# An Antibody Interface on a DUF4262 Domain-Containing Protein: Problems and Solutions

The target is the DUF4262 domain-containing protein from Brevundimonas sp.

Target sequence: MQQAETAYEQKILDGVVEHGWWCTSVHDPRGDAPAFAYSIGFTHTLGQPEFIIFGLPGQLMHGVLWNVFRALKAGKRPEDGQRWSGLLDDYDCEIRRVHPSNVTPEYLNSAIWFHGAPEGQAQPLAVYQIVWPSLDNQFPWDDACPQSVRDAQPPLYLAAAH

Starting antibody Fv, with heavy chain (H:) and light chain (L:) each numbered sequentially: VH: EVQLVQSGPEVKKPGASIKVSCRASGYTFTRYVITWVRQAPGQGLEWMGWIFPQTGFTNSAQKFQGRVTMTTDTSTSTAYMEVRSLRSDDTAVYYCARDDINNLSKNSQMYWGQGTLVTVSS VL: DIVMTQSPLSLPVTLGQPASISCRSSRGPEGPDDFTYLNWFQQRPGQSPRRLIHNISNRSSGVPDRFSGSGSRTDFTLKISRVEAEDVGVYYCMQIYSDSSTFGQGTKVEIK

Backbone model:
């Protein structure tokens, strides 16, 4: 594992040792951008990608990531476009591979640090976004999806528009 | 100001169902979780579950799964909690509350309804 | 499931004296994140509950300085540095774990 240079980095390392992973939550204090959470340590503990989720209450996002951890530990393996049950009550989520252009410190700072790829070498960090549907089971790419559900979930599975 | 106003007290027979309403005002209803908590006479607080009005997503305590349905009507800013197949030990005051902790407010407030007494007796 | 155990269940106190309430969790508030979802609630006679403390030690808005929370892992404490008459009521700890909440049994604080 990486070496910590900050107290927060040390918390991440300790959390991965104790729980097998760590959850980093990010929020906009003004409420203008959707909150999000992502996993750190699925790669180390399970040999599996990290996961990111947007736009839900923080404790729900944390619980969804716990459910992903348990599913991966039980042998489930992610592929782009899969529908997963058991992450949210009564709704399937779709997992989507995060486009490499969005694997950036803006979204995944501590997961990138933890992965620790040395200069000039390393496997790219694999990340999946958990995409949740509207109450009527409309996903952000469906024509009938409410704009509020789309706005809550930046589409990191599409190339960055910069 | 934030207010949560609940429906009035009710008396029910065993086997019936009850639907308690919680009308919210003074804030954007869809941005905050509504939590349901009950308290039997002379007893402590018991968490029942929550609903996120923006999505309708819920989580409920295992004890209540299969008997409790939580819903919202965003057009009236009202949350509902229904308990089916009532038993005498479902007699309690039922509270709704708005919990700010998941919106990461530094002043983490929690606003409570006045409570709704539901009495289950034959 | 998580069990939250409070001690004592009944706490007679003298006005102006300190009071201390313990809460033990069968499994500590969750990791693995930077939030510790351990809360304290007060319910005065005939009233709805109110939250006093969140995140172990953070006082909610309008809560007097005489209330403080502390603890770590599985053991937590609410302290009242100088009990006042308005502090009569029942106090609950509550933990959030994996998006579910659990209350302790309550501690009834009375003036003796």
């Amino acid at each position: 594992m990486q070496q910590a240079e900050t107290a927060y980095e040390q918390k991440i390392l300790d959390g991965v040792v104790e729980h097998g992973w760590w959850c980093t939550s990010v929020h906009d204090p003004r409420g203008d951008a959707p909150a999000f959470a992502y996993s750190i340590g699925f790669t180390h503990t399970l040999g599996q990608p990290e996961f990111i989720i947007f736009g839900l209450p923080g404790q729900l996002m944390h619980g969804v990531l716990w459910n992903v951890f348990r599913a991966l530990k039980a042998g489930k393996r992610p592929e782009d476009g899969q529908r997963w049950s058991g992450l949210l009550d009564d709704y399937d989520c779709e997992i989507r591979r995060v486009h490499p252009s969005n694997v950036t410190p803006e979204y995944l700072n501590s997961a990138i640090w933890f992965h620790g790829a040395p200069e000039g070498q390393a496997q790219p960090l694999a990340v999946y976004q958990i995409v949740w549907p509207s109450l009527d089971n409309q996903f952000p790419w469906d024509d009938a999806c409410p704009q509020s559900v789309r706005d809550a979930q930046p589409p990191l599975y599409l190339a960055a528009a910069h | 100001e934030v207010q949560l106003v609940q429906s009035g007290p009710e008396v029910k027979k065993p086997g019936a169902s009850i639907k308690v309403s919680c009308r919210a005002s003074g804030y954007t209803f869809t941005r905050y979780v509504i939590t349901w908590v009950r308290q039997a006479p002379g007893q402590g607080l018991e968490w029942m579950g929550w609903i996120f009005p923006q999505t309708g997503f819920t989580n409920s305590a295992q004890k209540f799964q299969g008997r409790v349905t939580m819903t919202t009507d965003t057009s009236t800013s009202t949350a509902y909690m229904e308990v089916r197949s009532l038993r005498s030990d479902d007699t309690a005051v039922y509270y709704c509350a708005r919990d700010d902790i998941n919106n990461l407010s530094k002043n983490s407030q929690m606003y409570w309804g006045q409570g709704t007494l539901v009495t289950v007796s034959s | 499931d998580i069990v939250m155990t409070q001690s004592p269940l009944s706490l007679p106190v003298t006005l102006g004296q300190p009071a201390s309430i313990s809460c033990r969790s069968s499994r500590g508030p969750e990791g693995p994140d930077d939030f510790t979802y351990l809360n304290w609630f007060q319910q005065r006679p005939g009233q709805s509950p109110r939250r006093l403390i969140h995140n172990i030690s953070n006082r909610s808005s309008g809560v007097p300085d005489r209330f403080s929370g502390s603890g770590s892992r599985t053991d937590f404490t609410l302290k009242i540095s100088r009990v006042e008459a308005e502090d009569v009521g029942v106090y609950y700890c509550m933990q959030i774990y994996s998006d579910s909440s659990t209350f302790g049994q309550g501690t009834k604080v009375e003036i003796k």

Every structure and every binding outcome below is computed; no measured affinity backs any of them.

## The light chain's first loop and its neighbours

### Trial 1

Problem: The mutation is L:F35H, in the first light-chain loop. How does histidine compare with phenylalanine here?

Solution: L:F35H is predicted to weaken binding, so the reference stays as it was. L:F35 only grazes the target's S25, and the model gives no trustworthy placement for L:H35. Histidine is more polar than phenylalanine, which may suit this spot less well, but so slight a contact explains little.

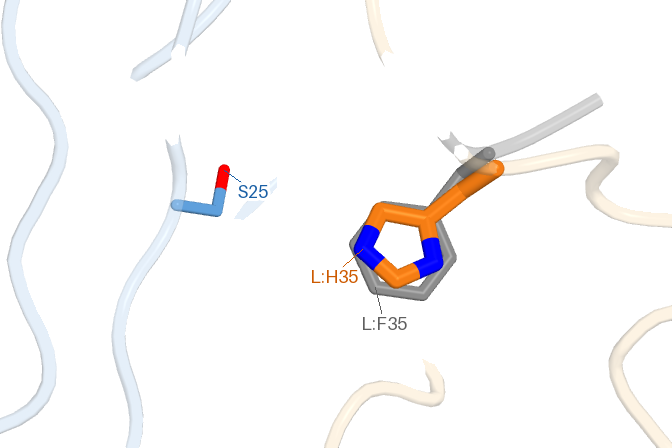
Close-up of L:F35H near target residue S25, with the old side chain gray, the new one orange and the target blue. Here and below, any dashes link polar atoms that lie close in one sampled model; only those that persist from model to model count as bonds in the text.

### Trial 2

Problem: Two mutations come together: H:L104T in the third heavy-chain loop and L:Y97F in the third light-chain loop. What does the pair do?

Solution: Predicted affinity is essentially unchanged, and the reference is kept. H:L104 packs against the target's H27, while the smaller H:T104 just reaches it. L:Y97 lightly touches W66, and L:F97 lightly touches Q59 instead. Elsewhere, H:I101 gains packing on P57 and L:D34 on W22, but L:D33 no longer packs on H62. These gains and losses may offset one another.

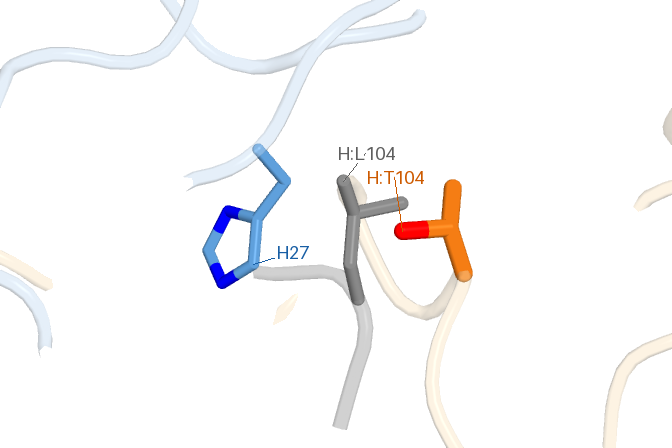
Close-up of H:L104T beside target residue H27.

### Trial 3

Problem: L:D34G, in the first light-chain loop, is paired with L:D99L, in the third. Both remove a negative charge. Does that matter?

Solution: The pair is predicted to bind about as well as the reference, which is not replaced. L:D34 packs on Y8 and forms a salt bridge with K11; L:G34 does neither and only brushes W22. L:L99, however, packs on L60 and G63, where L:D99 had only faint contact with Q59 and L60. New hydrophobic packing may compensate for the lost salt bridge, though the pair cannot show this separately.

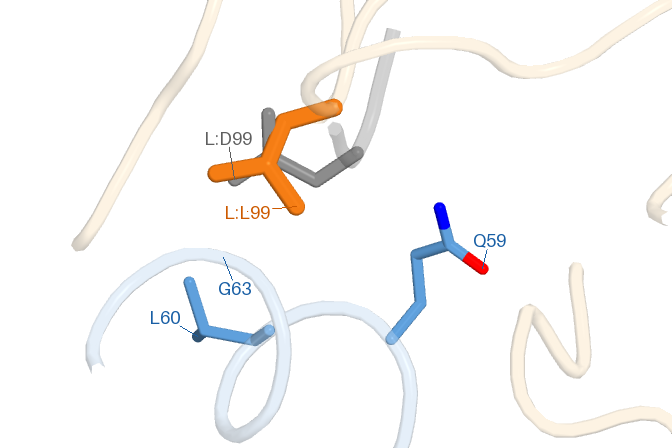
Close-up of L:D99L with target residues Q59, L60 and G63.

### Trial 4

Problem: H:G56T, in the second heavy-chain loop, joins L:P32M, in the first light-chain loop. Can both positions take a larger side chain?

Solution: This pair is predicted to weaken binding greatly, and it is not carried forward. H:G56 has only a light touch on L135. L:P32 is far more engaged: it packs on H19, W21, W22 and W66, and shares a backbone-to-backbone hydrogen bond with C23. Neither new residue is placed with confidence. The added bulk may fit poorly, but the trial cannot say at which position.

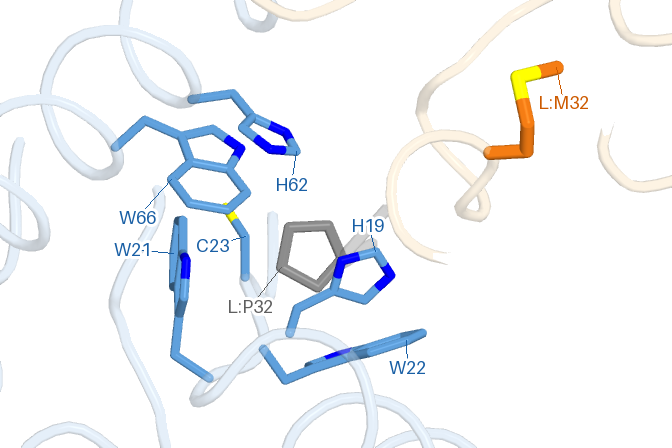
Close-up of L:P32M, with the variant laid onto the earlier design's pose, near target residues H19, W21, W22, C23, H62 and W66.

## The second heavy-chain loop and the third light-chain loop

### Trial 5

Problem: H:T55V swaps a polar side chain for a hydrophobic one of similar size. What follows?

Solution: H:T55V is predicted to strengthen binding and becomes part of the new reference. H:T55 already packs on the target's W132; H:V55 keeps that contact and adds V149. Valine's nonpolar surface probably suits these hydrophobic neighbours better. L:D34 also gains packing on W22.

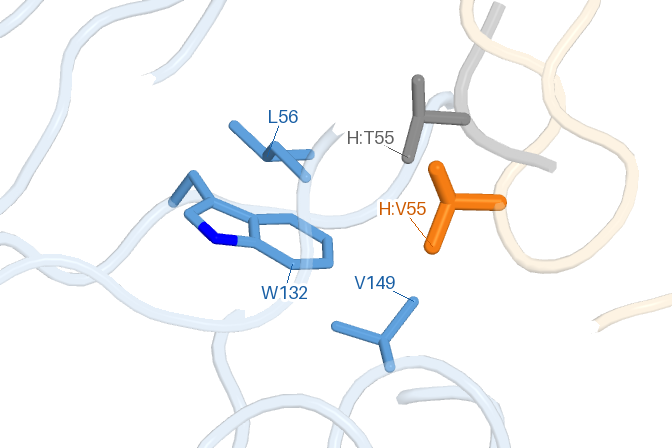
Close-up of H:T55V with target residues L56, W132 and V149.

### Trial 6

Problem: L:S98A removes a hydroxyl group from the third light-chain loop. Is it missed?

Solution: There is a predicted loss of affinity, and the reference keeps L:S98. The backbone of L:S98 hydrogen-bonds to Q59, whereas L:A98 only skims that residue. Packing of L:E30 on H62 and of L:D34 on W22 disappears too. The lost hydrogen bond is a likely contributor, although it came from the backbone rather than from the side chain that changed.

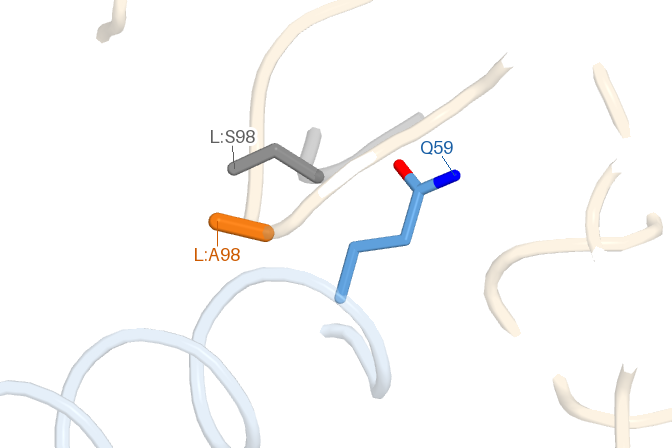
Close-up of L:S98A beside target residue Q59.

### Trial 7

Problem: L:E30V, in the first light-chain loop, is combined with L:Y97F, in the third. One removes a charge, the other a hydroxyl. What is the result?

Solution: Together they are predicted to bind better, and both enter the reference. L:E30 packs on H62, while L:V30 makes only light contact with H62 and W66. L:Y97 has no lasting contact, but the backbone of L:F97 hydrogen-bonds to Q59. Further off, the backbone of H:N103 hydrogen-bonds to H27 and L:R73 forms a salt bridge with E18, while L:D34 loses W22. The new polar contacts may help; neither mutation can be credited alone.

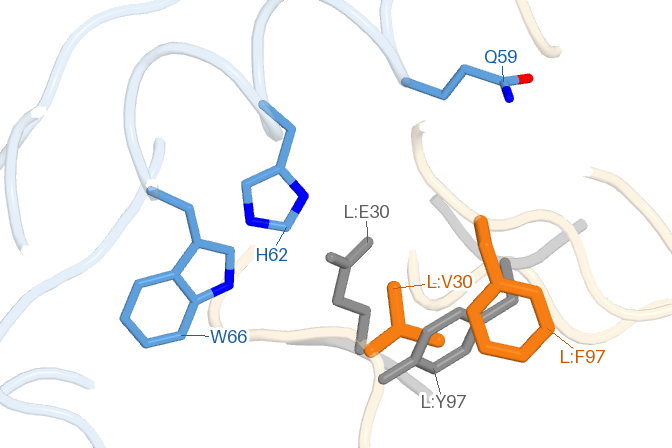
Close-up of L:E30V and L:Y97F with target residues Q59, H62 and W66.

### Trial 8

Problem: H:F52Y, in the second heavy-chain loop, is paired with H:N102D, in the third. Do an added hydroxyl and an added charge fit?

Solution: Predicted affinity is lower, so neither mutation is kept. H:Y52 packs on P57 just as H:F52 does. H:N102 shares a backbone-to-backbone hydrogen bond with G58, but H:D102 merely touches G58 and Q59. H:L104 also loses its packing on S25, and L:F97 its hydrogen bond to Q59. The charge at H:102 may be unwelcome, though the pair leaves that unproven.

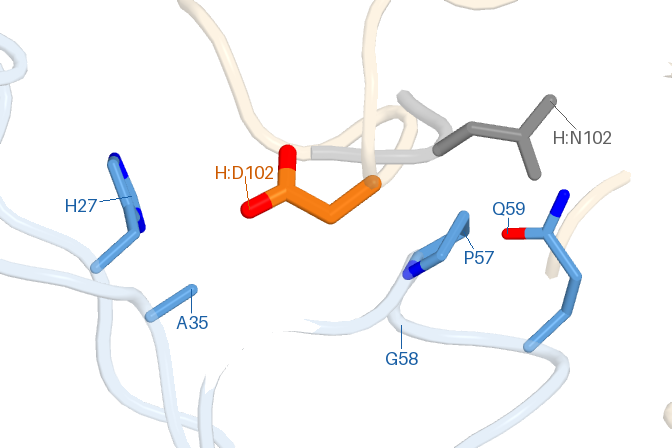
Close-up of H:N102D with target residues H27, A35, P57, G58 and Q59.

## First loops of both chains and the heavy-chain contacts

### Trial 9

Problem: H:V33L and L:P32D change the first loop of each chain. Can a charged residue replace proline at L:32?

Solution: The pair is predicted to bind far worse, and the reference is unchanged. H:L33 still packs on P57, as H:V33 does. L:D32 keeps the backbone bond with C23 and gains hydrogen bonds to Y8 and to the backbone of S25, but gives up H19, W21, W22 and W66. The whole pose shifts. A charged side chain probably suits that largely aromatic group poorly, though H:V33L may also play a part.

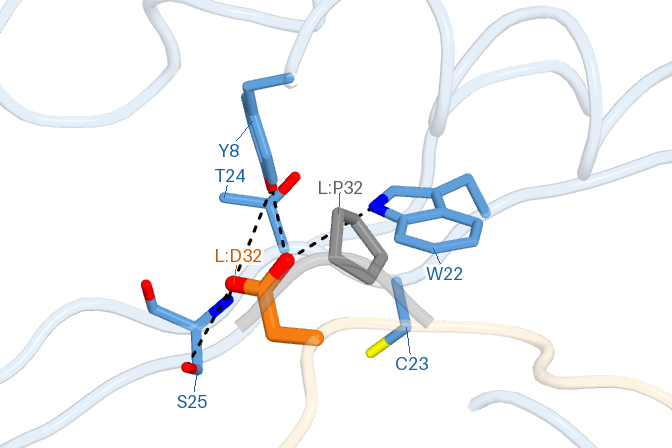
Close-up of L:P32D, with the old binder laid onto the new pose, near target residues Y8, W22, C23, T24 and S25.

### Trial 10

Problem: L:V30A and L:G31D sit side by side in the first light-chain loop. What do a smaller side chain and a new charge do here?

Solution: They are predicted to weaken binding, and the reference is retained. L:V30 and L:G31 each lightly touch H62 and W66; their replacements hold no lasting contact. The pose shifts, L:P32 loses its packing on W21, and L:D99 comes close to the target's D89. Those two like charges may repel, but the separate effects stay unknown.

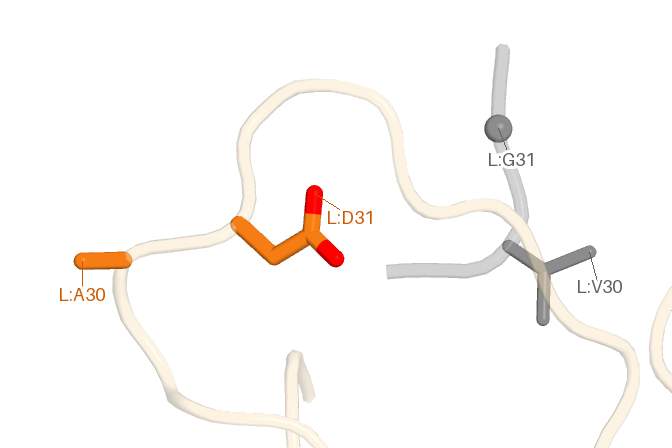
Close-up of L:V30A and L:G31D, with the old binder laid onto the new pose and no target residue close enough to be drawn.

### Trial 11

Problem: H:F52Y returns, now with L:P32L. Is a hydrophobic side chain enough at L:32?

Solution: A large predicted loss follows, and neither mutation is adopted. Yet L:L32 keeps every contact of L:P32, including the bond with C23, and H:Y52 adds L56 to P57. What disappears is the hydrogen bond from L:D33 to H62 and the one from L:F97's backbone to Q59. Those losses may contribute, but the contacts do not account for so large a drop.

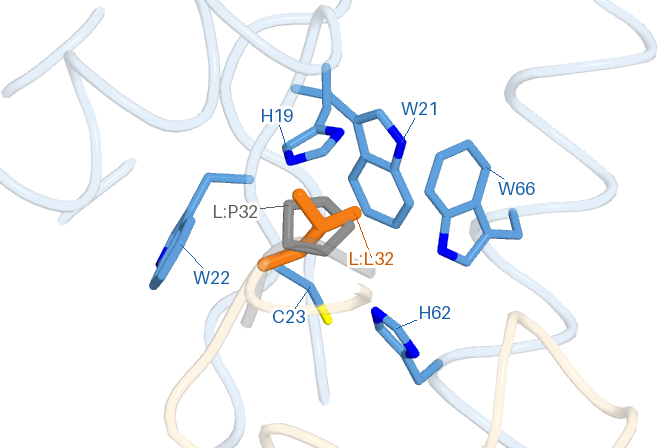
Close-up of L:P32L with target residues H19, W21, W22, C23, H62 and W66.

### Trial 12

Problem: H:V55G and H:L104V both trim hydrophobic side chains on the heavy chain. How much does that cost, if anything?

Solution: The pair is predicted to weaken binding greatly; the reference keeps H:V55 and H:L104. H:V55 packs on W132, while H:G55 only brushes Y91 and L135. H:L104 packs on S25, H27 and G58, but H:V104 reaches H27 alone. New packing by H:F52 and H:I101 does not prevent the predicted loss. Less hydrophobic surface is a plausible reason, with the two shares unresolved.

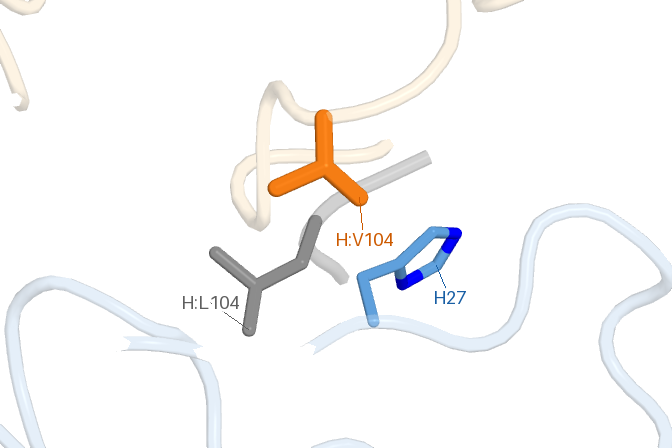
Close-up of H:L104V, with the old binder laid onto the new pose, beside target residue H27.

## The light-chain loops

### Trial 13

Problem: L:P32A, in the first light-chain loop, comes with L:I96T, in the third. What happens when both side chains shrink?

Solution: The pair is predicted to strengthen binding, and both mutations join the reference. L:A32 keeps H19, W21, W66 and the bond with C23, loses W22, and gains a backbone hydrogen bond to H62. L:I96 packs on Q59; L:T96 has no steady contact. H:W50 now hydrogen-bonds to Q59, and the backbone of L:G31 to H19. A small residue at L:32 may fit more comfortably, but L:I96T could share the credit.

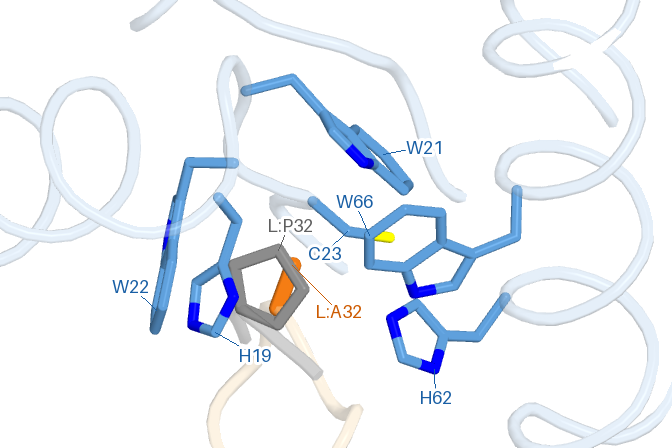
Close-up of L:P32A with target residues H19, W21, W22, C23, H62 and W66.

### Trial 14

Problem: L:A32R and L:D33A alter neighbouring residues, one gaining charge and bulk, the other losing charge. What is the effect?

Solution: They are predicted to bind far worse and are left out. L:R32 only grazes H19, losing the rest of L:A32's contacts. L:D33 packs on C23 and H62 and hydrogen-bonds to H62; L:A33 merely touches W22. The pose shifts, and H:N102 loses its hydrogen bonds to G58 and Q59. Arginine's size and charge may suit this site badly, while alanine cannot replace the side-chain bond of L:D33.

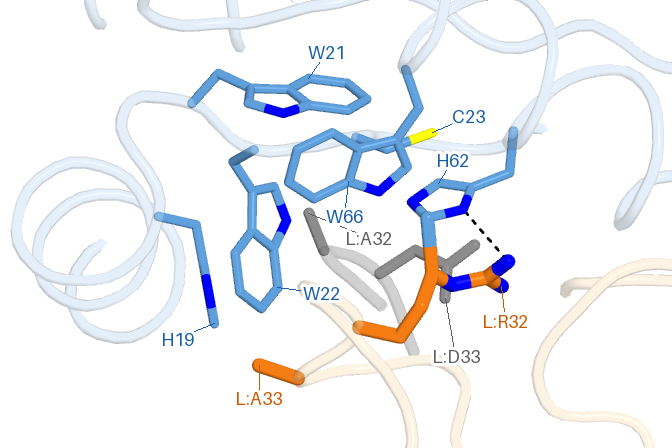
Close-up of L:A32R and L:D33A with target residues H19, W21, W22, C23, H62 and W66.

### Trial 15

Problem: L:S60D adds a charge in the second light-chain loop, away from any steady target contact. Does it matter?

Solution: L:S60D is predicted to bind worse, and the reference stands. Neither residue holds the target. L:V30 gains packing on W66, but H:N102 loses its hydrogen bonds to G58 and Q59, and H:L104 loses S25. Nothing at position 60 itself explains why.

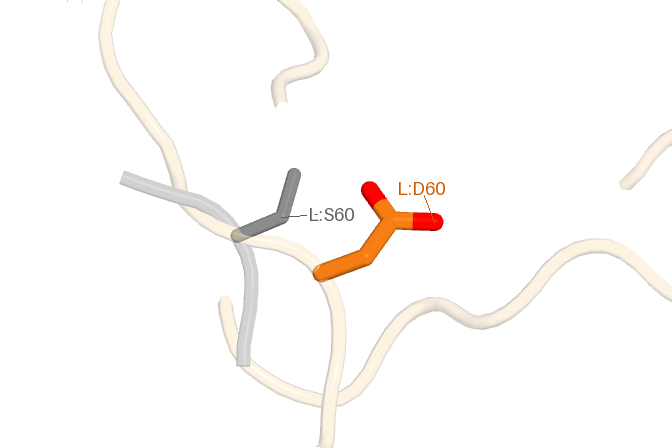
Close-up of L:S60D, with no target residue close enough to be drawn.

## What this target wants from a binder

The overall best is the trial 13 design, carrying H:T55V, L:E30V, L:Y97F, L:P32A and L:I96T. It is predicted to bind far better than the start, with moderate confidence in its interface.

Final design: VH: EVQLVQSGPEVKKPGASIKVSCRASGYTFTRYVITWVRQAPGQGLEWMGWIFPQVGFTNSAQKFQGRVTMTTDTSTSTAYMEVRSLRSDDTAVYYCARDDINNLSKNSQMYWGQGTLVTVSS VL: DIVMTQSPLSLPVTLGQPASISCRSSRGPVGADDFTYLNWFQQRPGQSPRRLIHNISNRSSGVPDRFSGSGSRTDFTLKISRVEAEDVGVYYCMQTFSDSSTFGQGTKVEIK

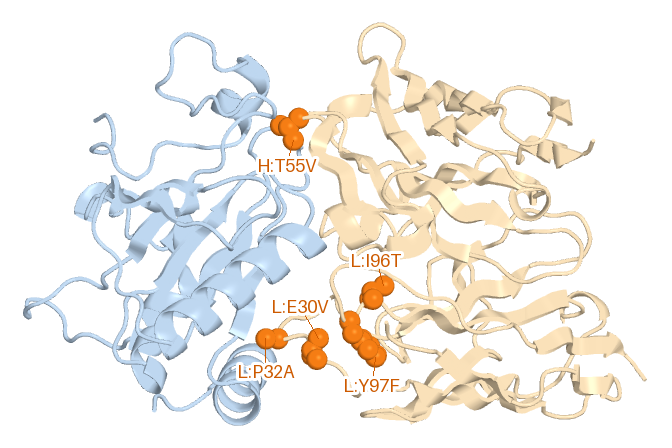
The whole final complex, with the target pale blue, the binder pale orange and the changed side chains as orange spheres.

The predictions favor a compact, uncharged residue at L:32, facing H19, W21 and W66. Alanine does well there, while methionine, leucine, aspartate and arginine all accompany large predicted losses, each alongside a second mutation. Next to it, L:D33 looks worth keeping for its hydrogen bond to H62. The salt bridge from L:D34 to K11 seems less essential, since its loss was tolerated alongside L:D99L.

On the heavy chain, a hydrophobic side chain at H:55 suits W132: valine is favored over threonine on its own, and glycine fares badly in a pair. H:F57 reaches L56, L88, Y91, W132 and L135, and H:V33 and H:F52 cover P57. These look like useful hydrophobic anchors, though H:F57 is never varied and the other two change only in pairs. At H:104, leucine offers the broadest packing, but threonine was tolerated in one pair.

Around G58 and Q59, polar contacts matter more. The predictions favor serine at L:98 and support keeping neutral asparagine at H:102. What to avoid is bulk or charge at L:32, lost hydrophobic surface at H:55, and casual new negative charges, even at L:60, where no direct contact warns of the predicted cost.